Substitutions in a minibinder against a Paracoccaceae HPt domain

A lone glycine, the only residue in the site without a side chain, lies in a helix of the target, an HPt domain-containing protein from Paracoccaceae. The rest of this helical site includes a pair of asparagines, a hydrophobic patch and several acidic residues.

Target sequence: MIDWQRVRDLRQEIGAEVFDQVVPLFLTEADEAVARLRVARTAPELRDALHALKGNALNLGFTDLARQCQTLETRAEAGETDLPLAEIYVTLHRSRALFLVNLPDLSD

Starting minibinder, 85 residues: SRERRLQELLGYEQDLLDAIDFLKFFIERAGVKIAKAEAALAADGGDKEAQRLLEFYQNLRGGLKRLLAEVQRKVPEVRAQIAAV

Backbone model:
Amino acid sequence: MIDWQRVRDLRQEIGAEVFDQVVPLFLTEADEAVARLRVARTAPELRDALHALKGNALNLGFTDLARQCQTLETRAEAGETDLPLAEIYVTLHRSRALFLVNLPDLSD
Amino acid sequence: SRERRLQELLGYEQDLLDAIDFLKFFIERAGVKIAKAEAALAADGGDKEAQRLLEFYQNLRGGLKRLLAEVQRKVPEVRAQIAAV
């Protein structure tokens, strides 16, 4: 799920051209955070990668991804290392696909 | 009505604050990408991809900084309008 009202409001306030240029930066940051998650071994490493991905998700209104990252970040803060990270990857994939398909319709 | 106008102004203030947070976040992330591209160019001055990324992120960060200053200037203006309701 994506907070489309937030996306529209931000895009209107900062301008479509600049907002659309942020999208590649966001996608790169998300891919890097996932790469960190795949190799993380300790609870602090998991926490830090989940925190980074949550920050990106919140800023683009990827609300389902942000909620999942927060839940798993909290578990990592408590010292857990066996986390269900596949849920993160699935949610990011779905959210990114939905976002990119609908982004052209936000013009105006 | 006065109540409707106040709610509209409070909503707009929150939109400005959200935009400030958004802009600050990606200004910082663009800065990280700039530093990475600069390091790659220091290691290989002919790295065309690093040069392309450096130019892209420098332009993006500059644009984001200009917009941040503009949005920040609007906050006291809208707060003055809120106080006047």
């Amino acid at each position: 799920m994506i907070d489309w009202q937030r996306v529209r409001d931000l895009r209107q306030e900062i301008g479509a051209e600049v907002f659309d240029q942020v999208v590649p930066l966001f996608l790169t940051e998300a891919d890097e955070a996932v790469a960190r998650l795949r190799v993380a071994r300790t609870a602090p490493e998991l926490r830090d990668a989940l925190h980074a991905l949550k920050g990106n998700a919140l800023n683009l209104g990827f609300t389902d991804l942000a909620r999942q990252c927060q839940t798993l970040e909290t578990r990592a803060e408590a010292g857990e290392t066996d986390l269900p990270l596949a849920e993160i990857y699935v949610t990011l994939h779905r959210s990114r696909a939905l976002f990119l398909v609908n982004l052209p319709d936000l013009s105006d | 009505s006065r109540e409707r106008r106040l709610q509209e102004l409070l909503g707009y203030e929150q939109d400005l604050l959200d935009a400030i947070d958004f802009l600050k976040f990606f200004i910082e992330r663009a800065g990280v990408k700039i530093a990475k591209a600069e390091a790659a160019l220091a290691a290989d001055g002919g790295d065309k991809e690093a040069q392309r990324l450096l130019e892209f992120y420098q332009n993006l960060r500059g644009g984001l900084k200009r917009l941040l200053a503009e949005v920040q200037r609007k906050v006291p203006e809208v707060r003055a309008q809120i106080a006047a309701v």

All structures and outcomes here come from computational prediction, not from experiment.

In the starting design, binder helix 1 sets Phe22 and Phe26 into the hydrophobic patch and lays Phe25 over target Gly55. Binder helix 2 adds Tyr57, Leu60, Leu64 and Leu67, and salt bridges reach target Arg6, Glu13, Glu29 and Glu32. Each variant changes the binder and is compared with the current lead from which it is made, initially the starting design.

Phenylalanine 26 to valine appears to compromise predicted binding severely. The original ring rests on target Val22, Leu25, Phe26 and Asn59, and the variant cannot be placed reliably on the target. The short, branched valine probably gives up that reach without offering another interaction in return.

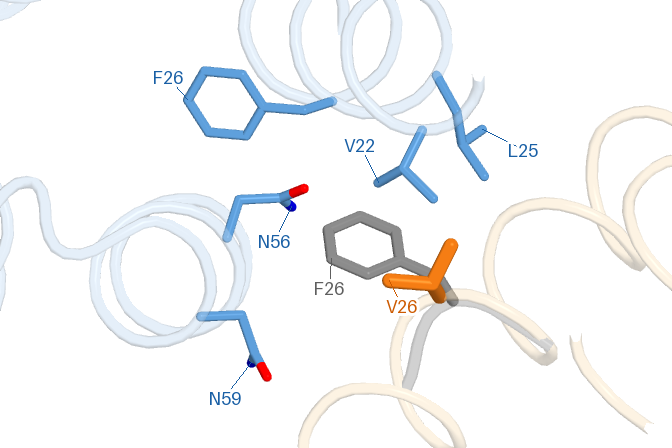
Binder phenylalanine 26 (gray) to valine (orange), overlaid on the earlier design's pose, with target Val22, Leu25, Phe26 and Asn59 in blue. The close-ups each come from a single predicted structure, whose polar contacts are dashed; the text goes by what most predictions agree on, which may be fewer bonds.

With leucine 67 changed to lysine, binding is expected to increase greatly. The leucine contacts target Ile14 and Val18, whereas the lysine keeps only Ile14 in this model, and binder Phe56 gains contact with target Pro24. A positive charge may suit the acidic surroundings, but no new salt bridge appears, so the contacts do not fully explain the gain. This variant becomes the current lead.

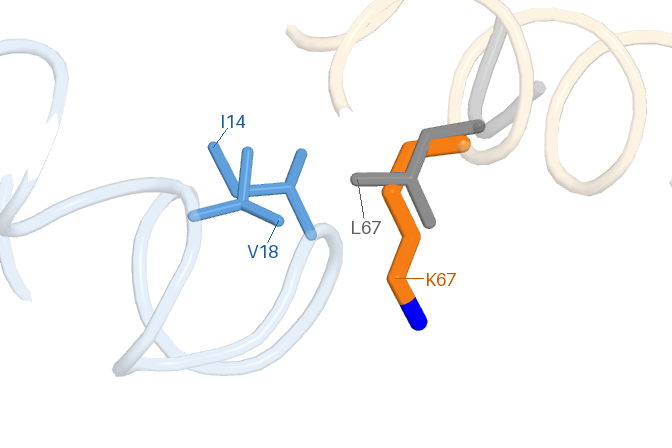
Binder leucine 67 to lysine, with target Ile14 and Val18.

Versus the current lead, the phenylalanine 25 to leucine variant is predicted to be much the weaker binder. The phenylalanine covers target Gly55, Asn56 and Asn59, and with leucine no dependable binding arrangement emerges. Glycine leaves the helix backbone accessible, and a flat ring probably lies against it better than a branched side chain.

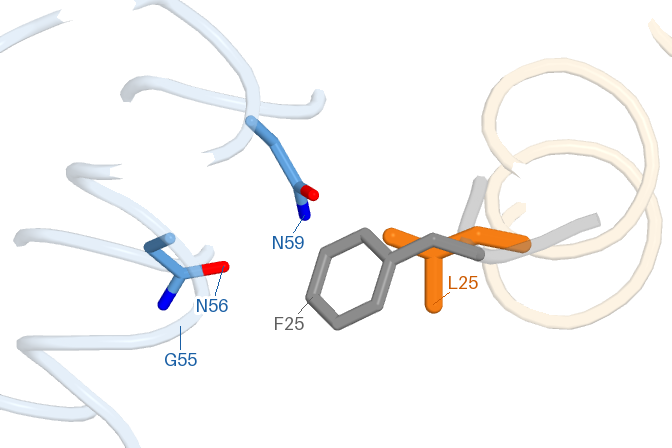
Binder phenylalanine 25 to leucine, with target Gly55, Asn56 and Asn59.

Aspartate 15 to arginine, together with lysine 33 to glutamine, is a predicted gain for binding. Binder Arg15 rests against target Asp9, where the aspartate had put two negative charges close together. Binder Gln33 hydrogen bonds to target Glu29 and Glu32, replacing the lysine's salt bridges and giving up its contact with target Leu25. Relief of repulsion is a plausible cause, although neither substitution can be credited separately. Both are carried forward.

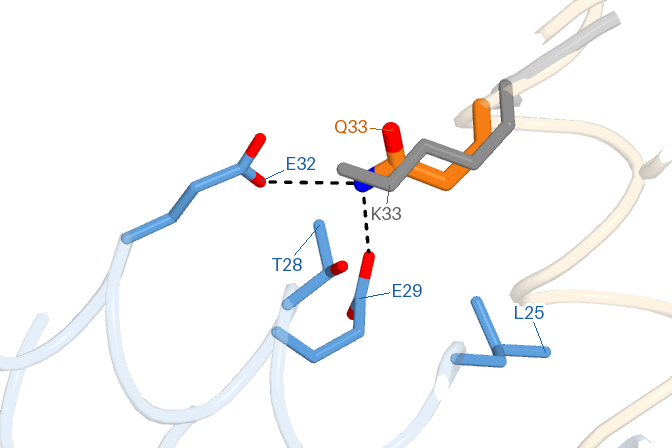
Binder lysine 33 to glutamine, with target Leu25, Glu29 and Glu32.

In the computed comparison, phenylalanine 25 to tyrosine appears to be neutral. The ring still covers target Gly55, Asn56 and Asn59 and now hydrogen bonds to the backbone and side chain of Asn56, while binder Phe56 reaches target Gln21. The ring seems to be what matters, with the new bonds perhaps only repaying the cost of taking the hydroxyl out of water. The current lead keeps phenylalanine.

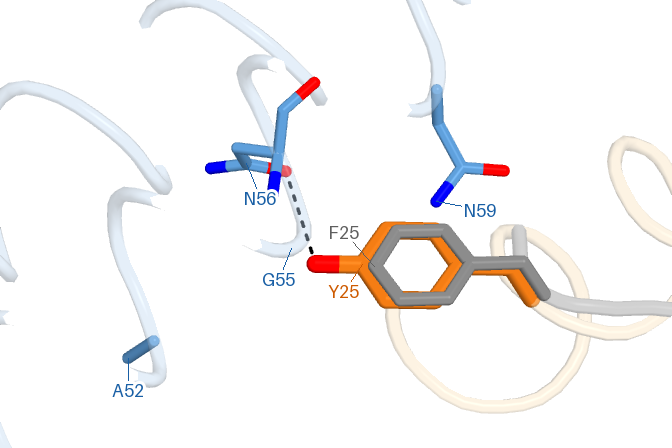
Binder phenylalanine 25 to tyrosine, with target Ala52, Gly55, Asn56 and Asn59.

Once leucine 23 is changed to alanine, binding is expected to increase. The leucine lies against target Ile14, which the alanine only grazes. Binder Ala19 now meets that isoleucine, and binder Phe56 and Leu64 gain contact with target Gln21 and Val22, respectively, while binder Leu16 leaves target Glu13. Removing bulk may let the neighboring residues settle more closely. This variant becomes the current lead.

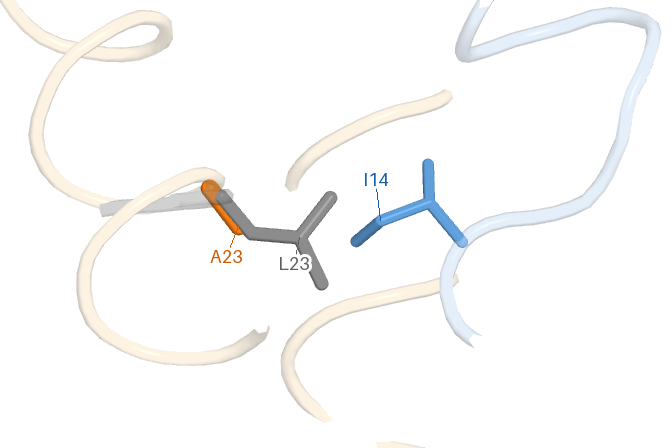
Binder leucine 23 to alanine, with target Ile14.

Against the current lead, the variant combining asparagine 59 to glutamine with leucine 64 to tryptophan is modelled as a far weaker binder. Binder position 59 loses its marginal contact with target Gln21. Binder Trp64 keeps the leucine's contacts with target Val18 and Val22 and hydrogen bonds to the Val18 backbone. However, binder Ala19, Phe26 and Phe56 separate from target Glu13, Phe26 and Gln21, respectively. The fit seems disturbed, but this pair alone cannot show which substitution is responsible.

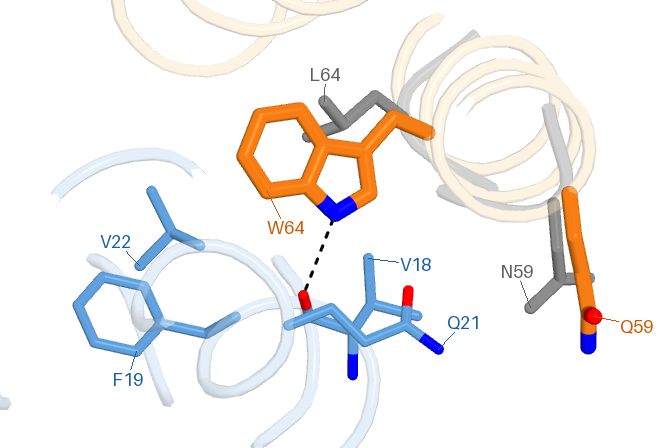
Binder leucine 64 to tryptophan and asparagine 59 to glutamine, with target Val18, Phe19, Gln21 and Val22.

Arginine 15 to lysine is predicted to be binding-neutral. Both side chains lie against target Asp9, and the lysine also forms a salt bridge with it. Either long, positive residue seems to suit this acidic neighbor, and the arginine stays.

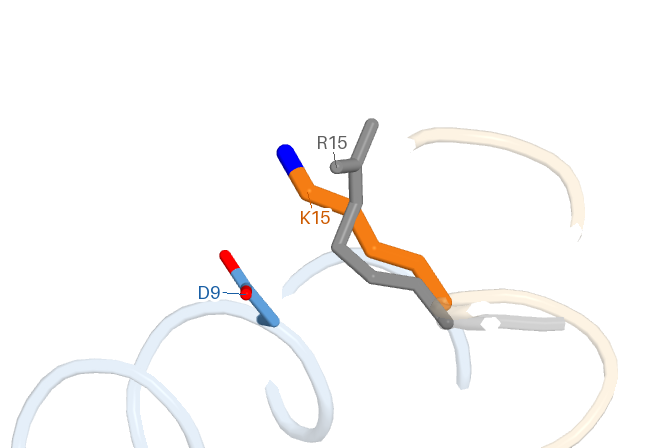
Binder arginine 15 to lysine, with target Asp9.

Lysine 36 to arginine appears to leave predicted binding unchanged. The salt bridge to target Glu32 is present with either residue, which suggests that the shape of the charged group matters little here. The lysine is retained.

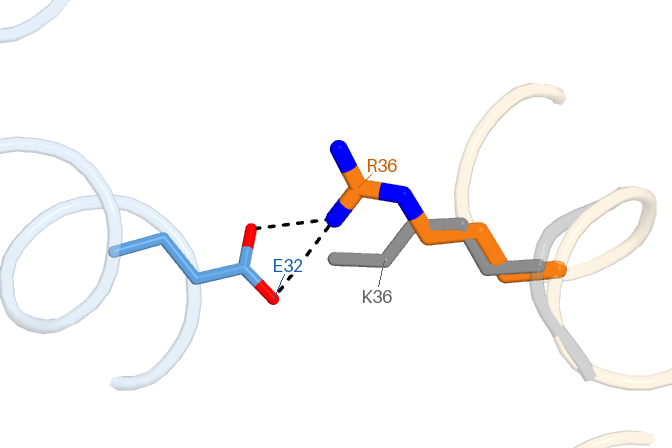
Binder lysine 36 to arginine, with target Glu32.

With phenylalanine 26 changed to asparagine, binding is expected to stay level with the current lead. The asparagine keeps contact with target Val22 and Leu25, loses target Phe26, and hydrogen bonds to target Asn59 where the ring had packed. That bond, which a valine side chain cannot make, may compensate for the smaller hydrophobic surface. The substitution is not carried forward.

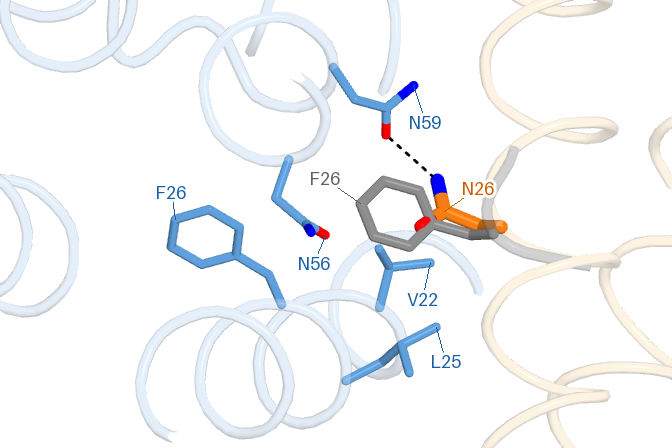
Binder phenylalanine 26 to asparagine, with target Val22, Leu25, Phe26 and Asn59.

Versus the current lead, the glutamine 33 to arginine variant is predicted to bind about equally well. Hydrogen bonds to target Glu29 and Glu32 give way to salt bridges, the arginine reaches target Leu25, and binder Asn59 gains a hydrogen bond to target Gln21. Water competes for surface charges, which may explain why the bridges bring no advantage. The glutamine stays.

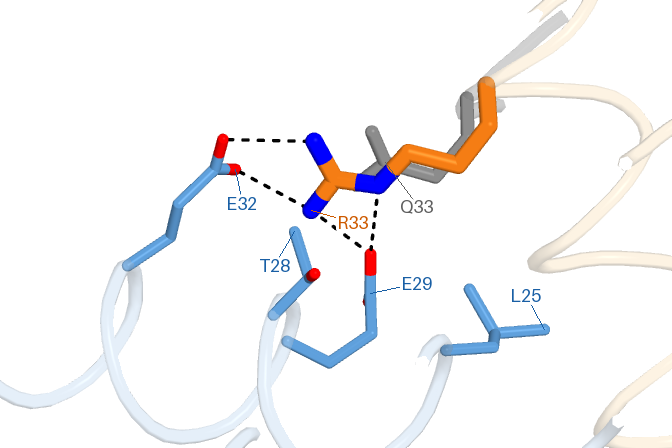
Binder glutamine 33 to arginine, with target Leu25, Thr28, Glu29 and Glu32.

Tyrosine 12 to histidine, paired with glutamine 33 to arginine, is neutral for computed binding. The tyrosine only brushes target Glu13, whereas the histidine hydrogen bonds to it. Binder Arg33 again contacts target Leu25 and forms salt bridges with target Glu29 and Glu32. Since the arginine alone is also neutral, the histidine seems to add little, and neither is adopted.

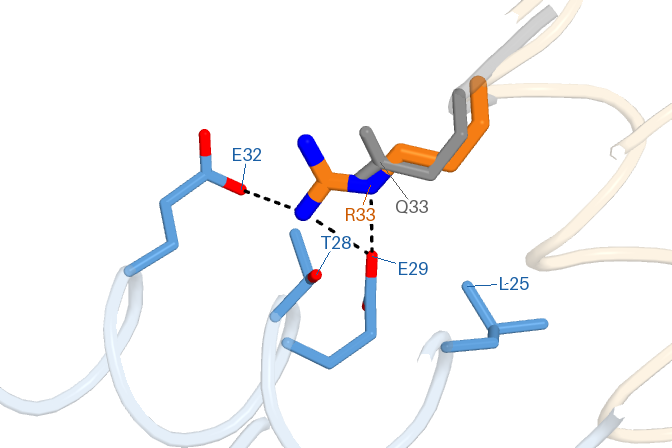
Binder glutamine 33 to arginine in the paired variant, with target Leu25, Glu29 and Glu32.

According to the prediction, valine 71 to alanine appears to be neutral. The valine makes only glancing contact with target Glu13 and the alanine has no consistent partner, while binder Leu16 regains contact with that glutamate. The position seems peripheral, and the current lead keeps valine.

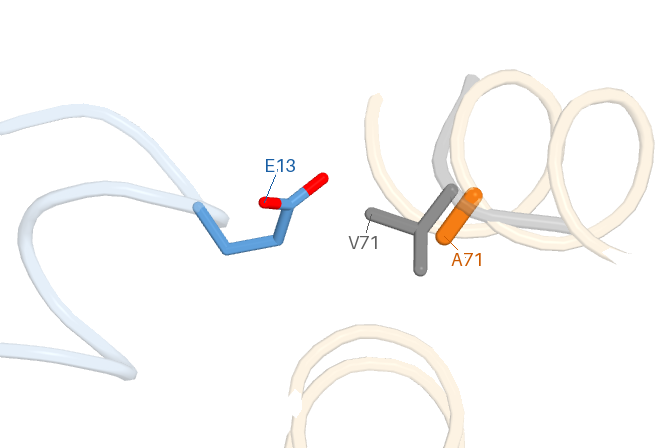
Binder valine 71 to alanine, with target Glu13.

When leucine 64 to tryptophan is made on its own, binding is expected to decrease sharply. The indole extends beyond target Val18 and Val22 to Ile14 and Phe19, and binder Tyr12 gains contact with target Glu13. Meanwhile, binder Phe26, Phe56 and Leu60 lose target Phe26, Gln21 and Val22, respectively. The large ring probably acts as a wedge, gaining contacts at its neighbors' expense. It is also sufficient to account for the earlier loss when paired with binder Gln59.

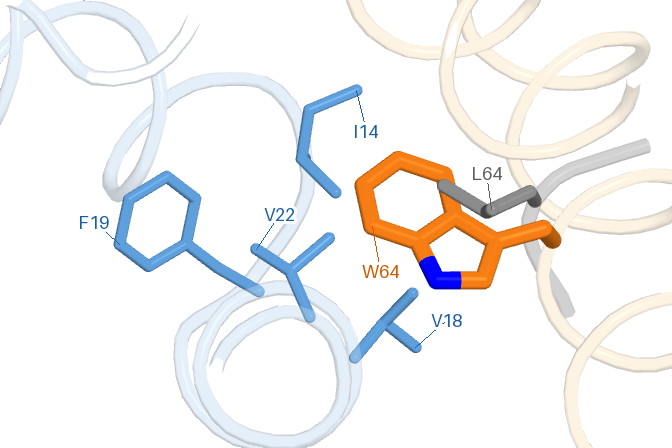
Binder leucine 64 to tryptophan, with target Ile14, Val18, Phe19 and Val22.

Compared with the current lead, the phenylalanine 26 to aspartate variant is predicted to be a much weaker binder. It removes the ring that meets target Val22, Leu25, Phe26 and Asn59, and its placement on the target is too uncertain to assign contacts. Because the similarly sized asparagine is tolerated, the likely problem is a negative charge buried against a largely hydrophobic surface.

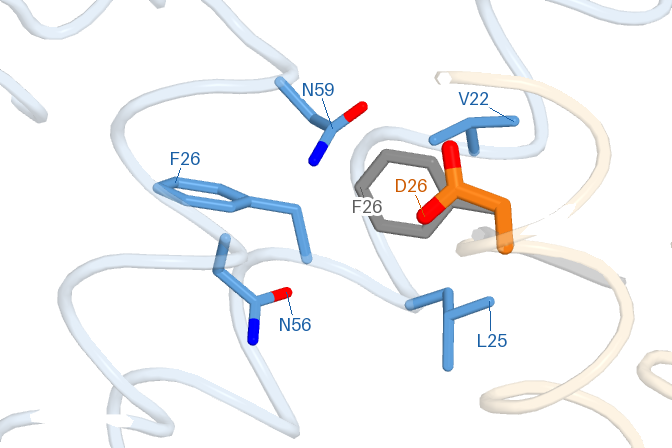
Binder phenylalanine 26 to aspartate, overlaid on the earlier design's pose, with target Val22, Leu25, Phe26 and Asn59.

Arginine 29 to alanine, together with leucine 60 to phenylalanine, is a large predicted loss for binding. Binder Ala29 still touches target Leu25 and Glu29 but cannot form the arginine's salt bridge to the glutamate. Binder Phe60 keeps the leucine's contacts with target Gln21, Val22 and Leu25, yet binder Phe56 loses target Gln21 and Pro24, and binder Leu64 loses target Val22. The missing charge, crowding by the ring, or both could be responsible.

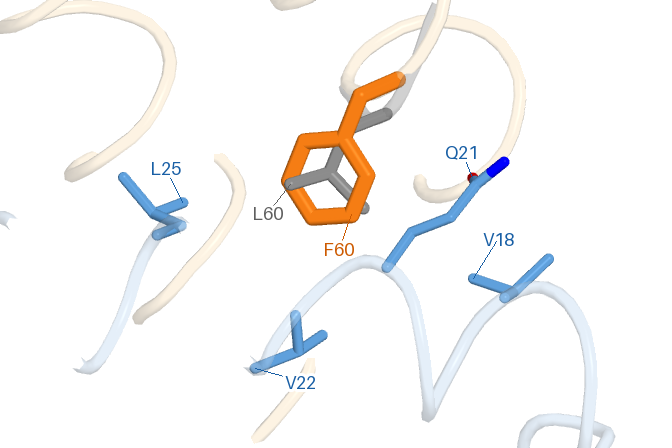
Binder leucine 60 to phenylalanine, with target Val18, Gln21, Val22 and Leu25.

In the model, phenylalanine 26 to tryptophan appears to be neutral for binding. The indole keeps the contacts with target Val22, Leu25, Phe26 and Asn59 and adds target Asn56, while binder Gln33 reaches target Leu25. There seems to be room for a larger ring but no benefit from it, so the phenylalanine stays.

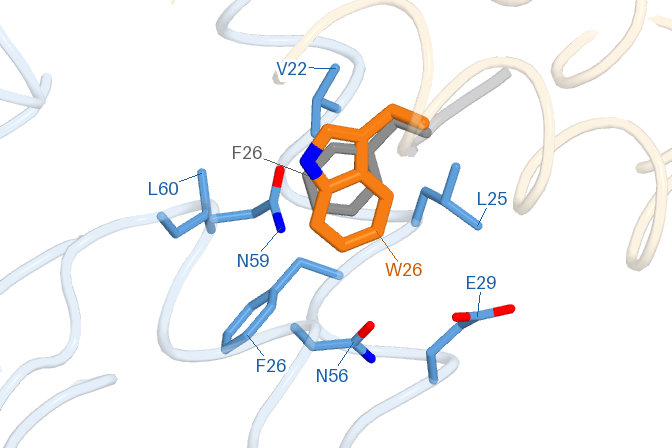
Binder phenylalanine 26 to tryptophan, with target Val22, Leu25, Phe26, Asn56 and Asn59.

The best design overall carries aspartate 15 to arginine, leucine 23 to alanine, lysine 33 to glutamine and leucine 67 to lysine. It is predicted to bind far better than the starting design, and its interface is modelled with confidence.

Final sequence: SRERRLQELLGYEQRLLDAIDFAKFFIERAGVQIAKAEAALAADGGDKEAQRLLEFYQNLRGGLKRKLAEVQRKVPEVRAQIAAV

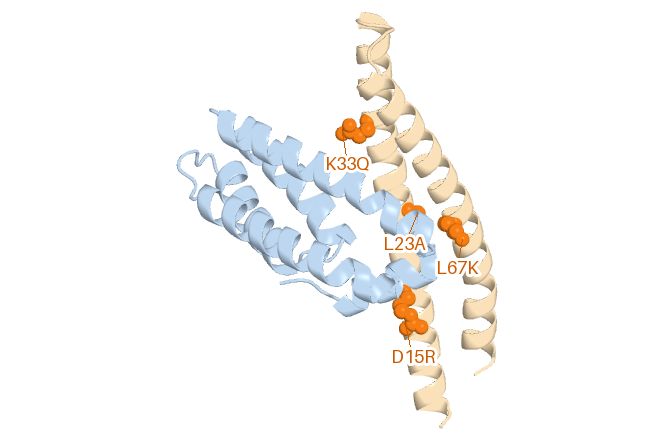
The final complex, with the target in pale blue, the binder in pale orange and the side chains that differ from the start as orange spheres.

The predictions favor a binder with a closely fitted, largely hydrophobic center. Binder position 25 calls for an aromatic ring over target Gly55, with phenylalanine or tyrosine serving and leucine faring poorly. Binder position 26 accepts phenylalanine, tryptophan or an asparagine that hydrogen bonds to target Asn59, but not valine or aspartate. Binder Phe22 spans much of the hydrophobic patch, although no variant tests it. Nearby, modest size is preferred: alanine over leucine at binder position 23, and leucine over tryptophan at 64.

Around this center, the predictions favor positive or polar side chains facing the target's acids. On the binder, these are arginine or lysine at 15 and 36 and glutamine or arginine at 33, and lysine is strongly preferred to leucine at 67, beside target Ile14. Binder Arg29 and Leu60 are best kept, since replacing them together is costly. The salt bridges from binder Asp18 to target Arg6 and from binder Lys74 to target Glu13 persist but are untested. A negative charge beside target Asp9 is probably best avoided, as is bulk that gains contacts for one side chain while displacing its neighbors.